# Editing a nanobody against acyl carrier protein

The target was an acyl carrier protein from the Terrabacteria group, one of a family of small proteins that carry growing fatty acid chains between enzymes.

Target sequence: MFEKVRTMLLEYVDVDPRTITPETEFLKDLKVTSYDILTMVGELEDEFGIHISDDELKDMLTVGDLAKYLSENV

The binder was a nanobody, numbered here sequentially along its chain rather than by an antibody scheme.

Starting sequence: QVQLQESGGGLVQAGGSLRLSCAAAGRSVSEFDMGWFRQAPGKEREFVGTMRAKGGRTYYADSVKGRFIISRDNAKNTVYLQMNSLKPEDTAVYYCAARDLSAKRKRLGDYWGQGTQVTVSS

Structure prediction before any mutation:
């Protein structure tokens, strides 16, 4: 799932993909906005037929957090 | 490719309500993730809420959750922001946005209106 999330992030930011690690923070390290995160989450929900609650989203600071969630719930 | 025009702003007393409209031309609002943003003087533009193109699920910033409601009228090609229990802190220029998910670079597929002023007096 990490590779999936990394590939999606490249649609929003122009960085070397190799600099993205599981510890990378969406807002702090990548300057991805809340609007970008919600767009990504909505596309993942549509693709996998899942629902990610607002409370679950608040706990997802890093790329690894989202990837772990997807691995456990997809 | 889509033109957006906000309306419905004005002066309102604290505790009051307003409904903002975002009328679209050129393409259907149902093709886009629709968003509302606001910018107070001297501050950065702040996310207010969004409505997904597919399914119409909404998300809101914590500062407005429970007070603001996004809705869509496809027949009028218009998205609304119902603002209730308004506070002086809600004073800002409100912008609507349309995000085209077919864009390879998502931020390059963003379209913005010109904004409408909302002023909440104490």

The site was mostly helical and rich in acids. It included the target's helix from Ser34 to Asp46, a loop from His51 to Ser53, the following helix with Asp54, Leu57 and Lys58, and a patch around Glu11.

Every structure and binding effect below was computed, and none was measured. In each round, a script edited the best design so far, called the parent.

## Round 1: Arg57Ser + Arg105Ile + Lys106Gln

After these edits, the binder likely bound far more loosely, and no reliable pose emerged. In the parent, Arg57 of CDR2 formed salt bridges with the target's Glu45 and Asp54 and hydrogen bonds with its His51 and Ile52. In CDR3, Lys106 paired with the target's Glu11, while Arg105 only grazed that area. Removing three positive charges facing an acidic surface plausibly cost too much.

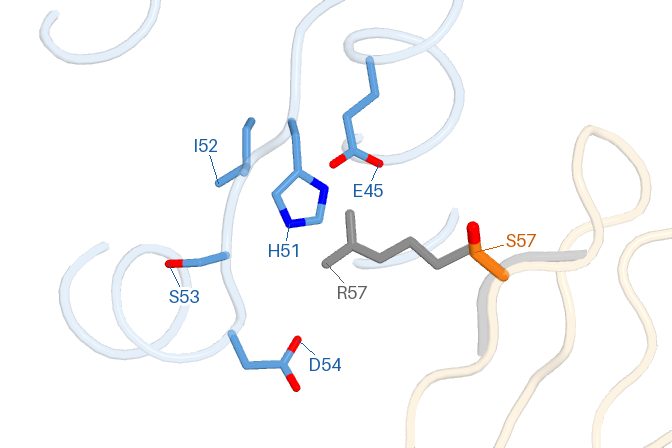
Arg57Ser laid onto the parent's pose near target Glu45, His51 and Asp54, with the old side chain gray, the new one orange and target residues blue. Throughout, dashed lines are the polar contacts of just the one model drawn; the text goes by what most predictions agree on, which may be fewer bonds.

## Round 2: Arg57Leu + Tyr59Arg + Leu101Ile

Our model estimated that this trio left binding about the same. Leu57 gave up the arginine's polar contacts, but Arg59, also in CDR2, picked up the bridges to target Glu45 and Asp54 while packing on Leu38 as the tyrosine had. Position 101 in CDR3 stayed marginal. One arginine seemed to stand in for another, and the parent was kept.

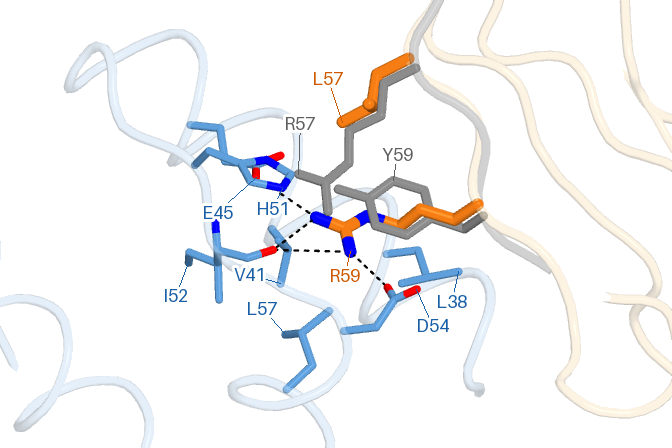
Tyr59Arg and Arg57Leu beside target Leu38, Glu45, Ile52 and Asp54.

## Round 3: Gly35Arg + Tyr59Asp

Two changes were made, and the predicted outcome was a steep decline, with no trustworthy pose. The binder's Tyr59 had packed on target Leu38 and hydrogen-bonded to Glu45, so aspartate probably set acid against acid. Gly35 in CDR1 lay just within reach of the target's Tyr35, where arginine may have lacked room.

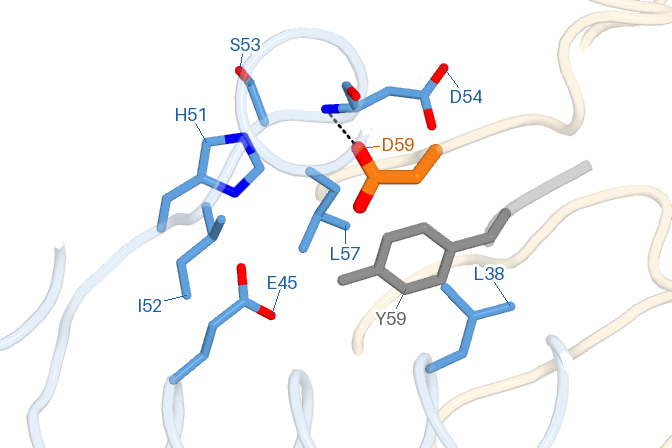
Tyr59Asp near target Leu38, Glu45 and Asp54.

## Round 4: Asp33Val + Arg105Tyr

This variant was expected to bind more strongly and became the parent. Val33 in CDR1 kept the backbone hydrogen bond to target Tyr35 while shedding a negative charge, which may have suited the acidic site. Tyr105 packed against target Glu11, where arginine had made only glancing contact. Elsewhere, the binder's Arg52 gained a salt bridge to Glu45 and its Leu101 settled against Glu43. Neither edit could be credited alone.

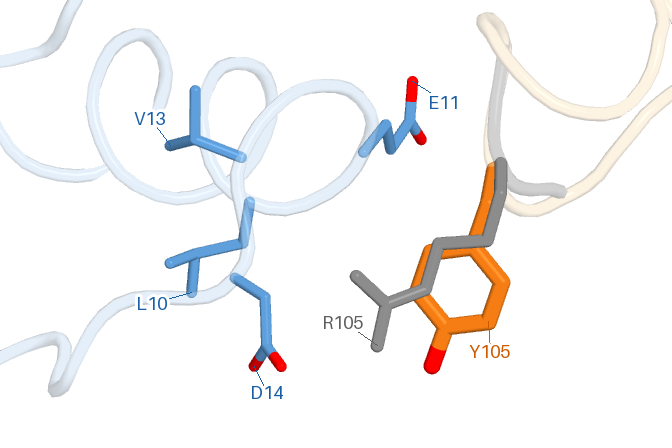
Arg105Tyr beside target Leu10, Glu11, Val13 and Asp14.

## Round 5: Arg57Leu + Asp110Trp

In terms of predicted binding, this pair made the binder far inferior to the parent, leaving its pose uncertain. Leu57 again removed the bridges to target Glu45 and Asp54, this time without an arginine at 59 to compensate. Asp110 in CDR3 had hardly reached target Tyr35, but tryptophan might have disturbed the loop's shape.

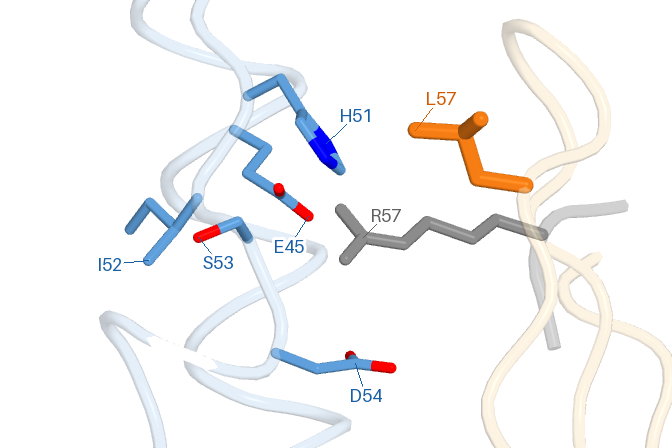
Arg57Leu near target Glu45, His51 and Asp54.

## Round 6: Met34Phe + Ala97Phe + Asp110Asn

Binding was computed for these edits, which hurt it badly and yielded no dependable pose. The three original residues, in CDR1 and CDR3, had only brushed target Tyr35, so lost contacts did not explain the result. Positions 34 and 97 usually point into a nanobody's core, which two phenylalanines may have overfilled.

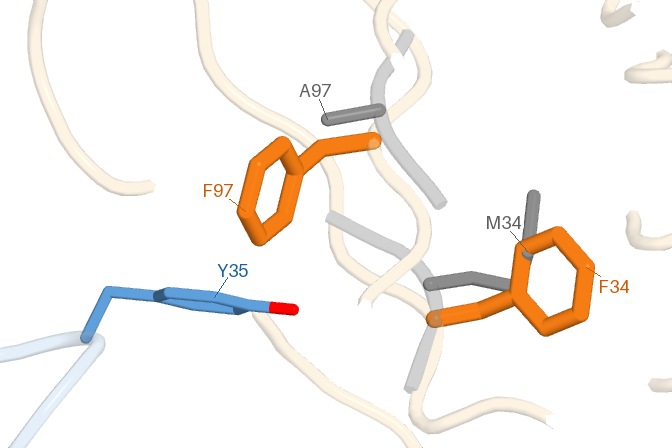
Ala97Phe and Met34Phe near target Tyr35.

## Round 7: Arg57Tyr + Tyr59Asn + Leu101Tyr

After these edits, the binder likely bound far more tightly, and the variant became the parent. The pose shifted. Tyr57 traded the arginine's salt bridges for packing across target Leu38, Asp54, Leu57 and Lys58, plus a backbone hydrogen bond to Asp54. Asn59 left Leu38 and Glu45 to hydrogen-bond with Ser34. Tyr101 spread over Thr39, Gly42, Glu43 and Asp46, where leucine had packed only on Glu43.

The binder's Arg52 now bridged target Glu45 and Asp54, so both acids still had a partner. Broader packing with that charge pairing preserved probably explained the gain, which belonged to the three edits together.

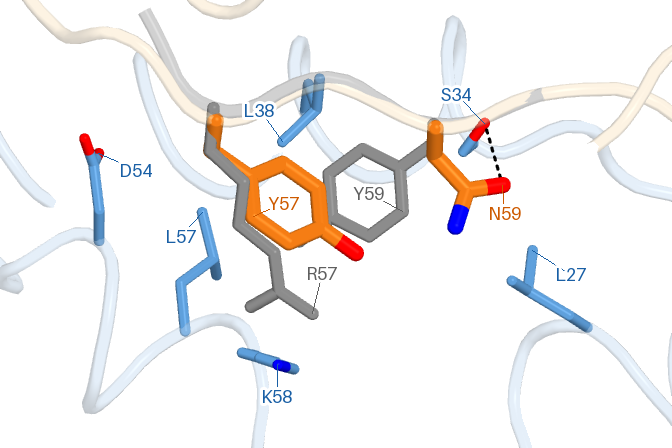
Arg57Tyr and Tyr59Asn, with the old binder laid onto the new pose, near target Ser34, Leu38, Asp54, Leu57 and Lys58.

## Round 8: Val33Phe + Gly55His + Arg99Phe

Our model estimated that this set sharply diminished binding, and it could not place the binder with confidence. Arg99 in CDR3 had packed on target Tyr35 and Thr39, hydrogen-bonded to both and formed a salt bridge with Asp36. Phenylalanine could not supply that charge. Phe33 may also have crowded Tyr35 and Leu38, where valine had fitted, while Gly55 in CDR2 had been peripheral.

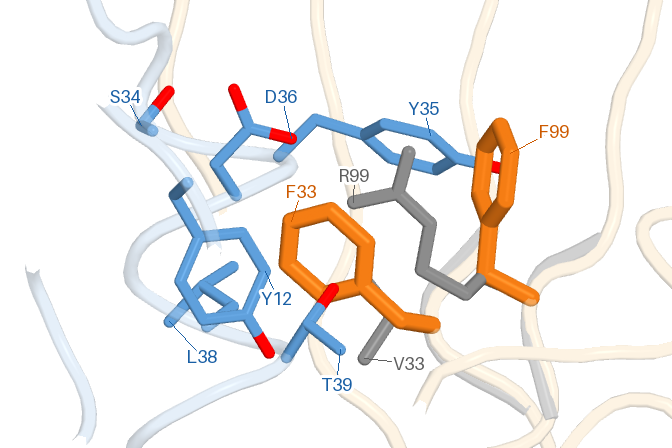
Val33Phe and Arg99Phe laid onto the parent's pose near target Tyr35, Asp36, Leu38 and Thr39.

## Round 9: Arg52His + Asn59Thr

Two CDR2 residues were changed, and the predicted result was a large decline. His52 hydrogen-bonded to target Glu45 and still packed on Leu57, but lost both salt bridges, the Leu38 contact and the bond to Ile52's backbone. Histidine is shorter than arginine and mostly neutral, so it probably could not span the two acids. Thr59 also lost the hydrogen bond to target Ser34.

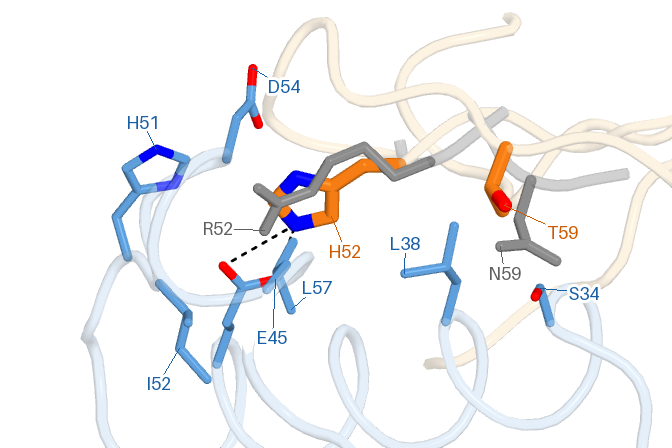
Arg52His and Asn59Thr near target Ser34, Glu45, Asp54 and Leu57.

## Round 10: Gly35Tyr + Asn59Leu

This variant was expected to bind much more weakly than the parent and had no convincing pose. Leucine's side chain could not replace Asn59's hydrogen bond to target Ser34. As in round 3, a large residue also replaced the binder's Gly35, hinting that space there was limited.

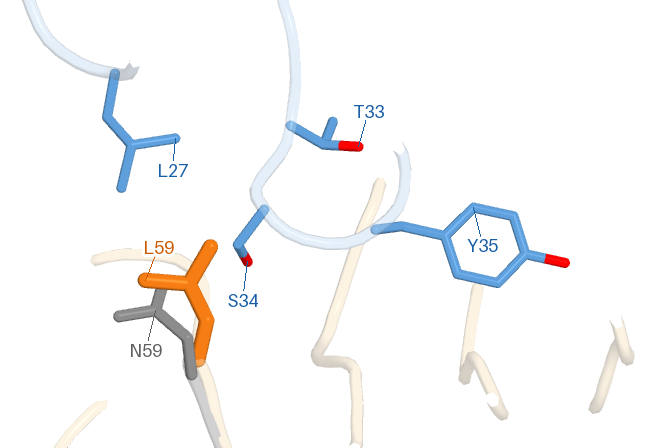
Asn59Leu laid onto the parent's pose near target Leu27, Thr33, Ser34 and Tyr35.

## Round 11: Lys54Ser + Tyr57Trp + Tyr101Pro

For binding the target, these edits presumably made the binder inferior to the parent. Trp57 kept much of the tyrosine's packing and reached target Ser34, but lost Leu57 and the backbone bond to Asp54. Pro101 touched only Gly42, a fraction of what tyrosine had covered. Position 54 in CDR2 went from faint contact to nothing steady. Reduced packing was a plausible cause.

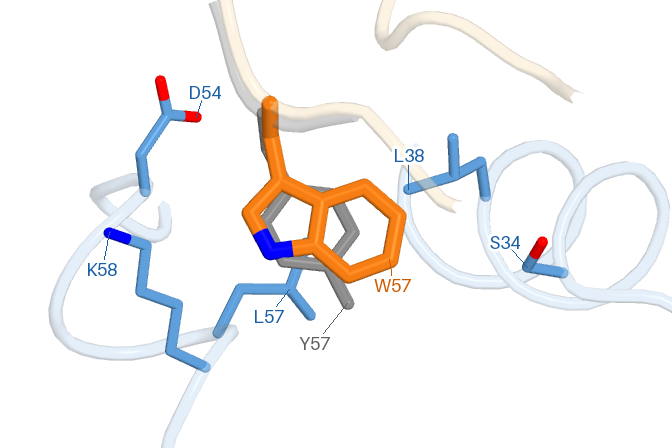
Tyr57Trp beside target Ser34, Leu38, Asp54, Leu57 and Lys58.

## Round 12: Val33Trp + Thr50Met

Binding was modelled for this pair, which hurt it severely. Both originals had packed on target Tyr35 and Leu38, and Thr50 in CDR2 on Ser34 too. In a shifted pose, Trp33 lay against Thr39 and Glu43, while Met50 exchanged Ser34 for Thr39. The binder's Arg52 lost its hold on Leu38 and the Ile52 backbone. The added bulk apparently pushed the binder out of position.

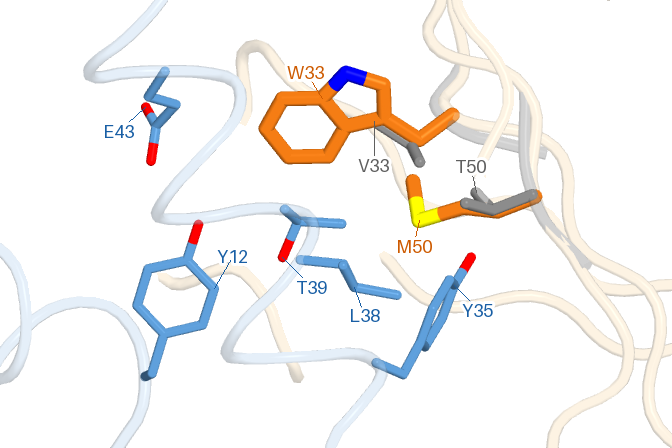
Val33Trp and Thr50Met, with the old binder laid onto the new pose, near target Tyr35, Leu38, Thr39 and Glu43.

## Round 13: Asn59Ser + Ala98Thr

After these edits, the binder likely bound much more loosely. The pose moved, with Ser59 leaving target Ser34 to pack on Leu38 and hydrogen-bond with Asp54. The binder's Thr50 lost Ser34 as well. Position 98 in CDR3 only skimmed target Tyr35 before and after. Asn59 may have helped fix the parent's pose, though an indirect effect of Thr98 remained possible.

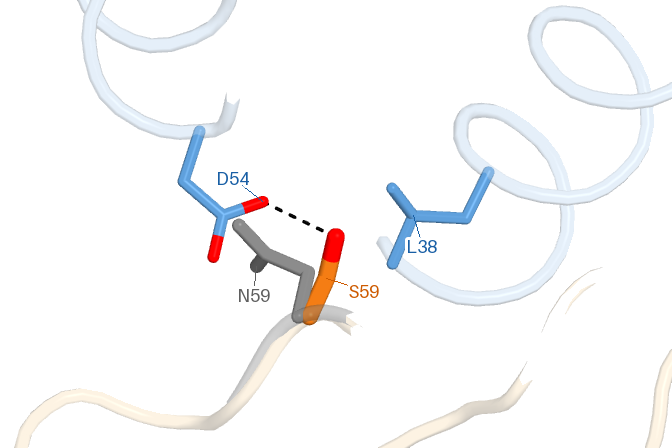
Asn59Ser, with the old binder laid onto the new pose, near target Leu38 and Asp54.

## Round 14: Thr50Leu + Gly56Asp

Our model estimated that this pair greatly diminished binding, and no credible pose remained. Leucine may have been too large for Thr50's place against target Ser34, Tyr35 and Leu38. Gly56 in CDR2 had hydrogen-bonded through its backbone to target Asp54, so aspartate there risked repulsion.

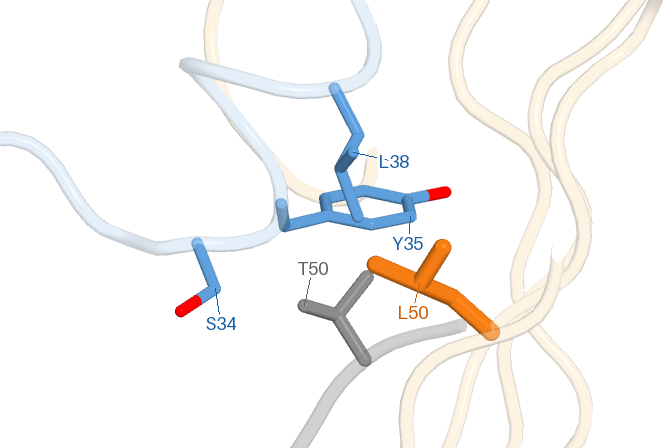
Thr50Leu beside target Ser34, Tyr35 and Leu38.

## Round 15: Val33Asp + Tyr57Arg

Two positions were returned to their starting residues, and the computed outcome was a steep decline with an unresolved pose. Asp33 put a charge where valine had packed on target Tyr35 and Leu38. Arg57 removed the ring lying across Leu38 and Leu57, and its former acidic partners were now engaged by the binder's Arg52. The original residues seemed ill suited to the newer arrangement.

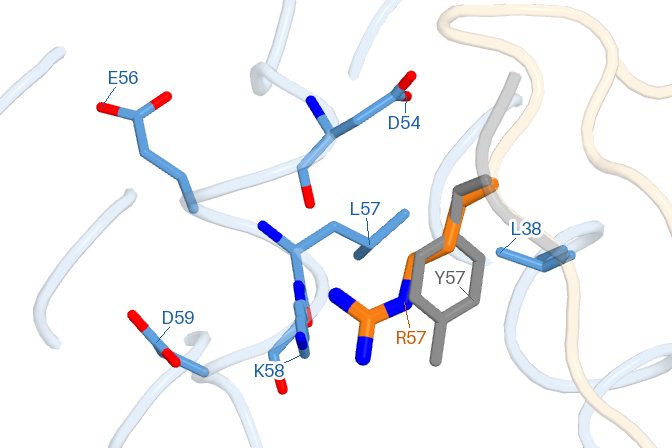
Tyr57Arg laid onto the parent's pose near target Leu38, Asp54, Leu57 and Lys58.

## Round 16: Arg52Gly + Tyr57Ile + Asp110Tyr

This variant was predicted to bind far more weakly than the parent, with no settled pose. Gly52 had no side chain to bridge target Glu45 and Asp54, and Ile57 offered less surface than tyrosine for Leu38 and Leu57. Those losses could explain the result, leaving the effect of the outlying Tyr110 unknown.

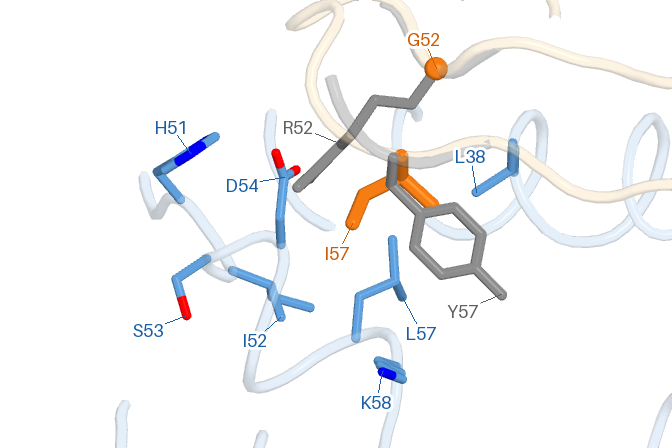
Arg52Gly and Tyr57Ile laid onto the parent's pose near target Leu38, Ile52, Asp54 and Leu57.

## Round 17: Thr50Ser + Gly56Asn

In terms of predicted binding, this pair made the binder superior to the parent, and it was carried forward. Ser50 gave up packing on Leu38 but stayed against target Tyr35 and gained a hydrogen bond to Ser34. Asn56 kept the backbone bond to target Asp54 without adding a charge. The new hydrogen bond was a plausible source of the gain, although the edits were not tested separately.

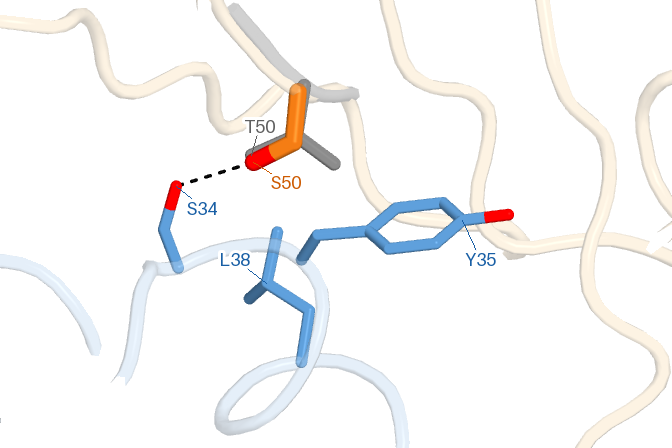
Thr50Ser beside target Ser34, Tyr35 and Leu38.

## The best design

The round 17 design was best overall, with a confidently modelled interface and far stronger predicted binding than the start. It carried Asp33Val + Thr50Ser + Gly56Asn + Arg57Tyr + Tyr59Asn + Leu101Tyr + Arg105Tyr.

Final sequence: QVQLQESGGGLVQAGGSLRLSCAAAGRSVSEFVMGWFRQAPGKEREFVGSMRAKGNYTNYADSVKGRFIISRDNAKNTVYLQMNSLKPEDTAVYYCAARDYSAKYKRLGDYWGQGTQVTVSS

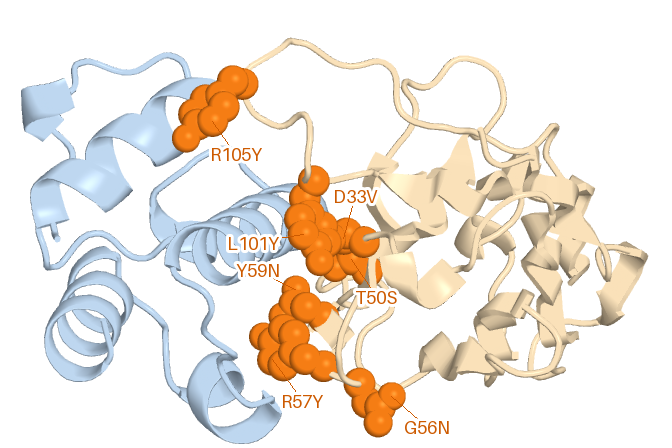
The whole final complex, with the target pale blue, the binder pale orange and side chains that differ from the start as orange spheres.

## What this target wants from a binder

The predictions favored compact residues around the target's Ser34, Tyr35 and Leu38: valine at binder position 33, serine at 50 and asparagine at 59, the last two hydrogen-bonding to Ser34. The framework's Phe37 and Phe47 added packing on Tyr35. Tyrosines were favored farther out, at 57 over target Leu38 and Leu57, at 101 over Thr39 and Gly42, and at 105 against Glu11.

The favored designs also gave the target's acids positive partners. In the best one, binder Arg52 paired with Glu45 and Asp54, Arg99 with Asp36, and Lys104 with Glu11.

The predictions disfavored removing those arginines, placing aspartate at binder positions 33, 56 or 59, and adding bulk at 33, 35 or 50 or in the core. Variants that replaced Asp110 also fared poorly. Because edits always came in groups, each of these preferences is an inference from combinations.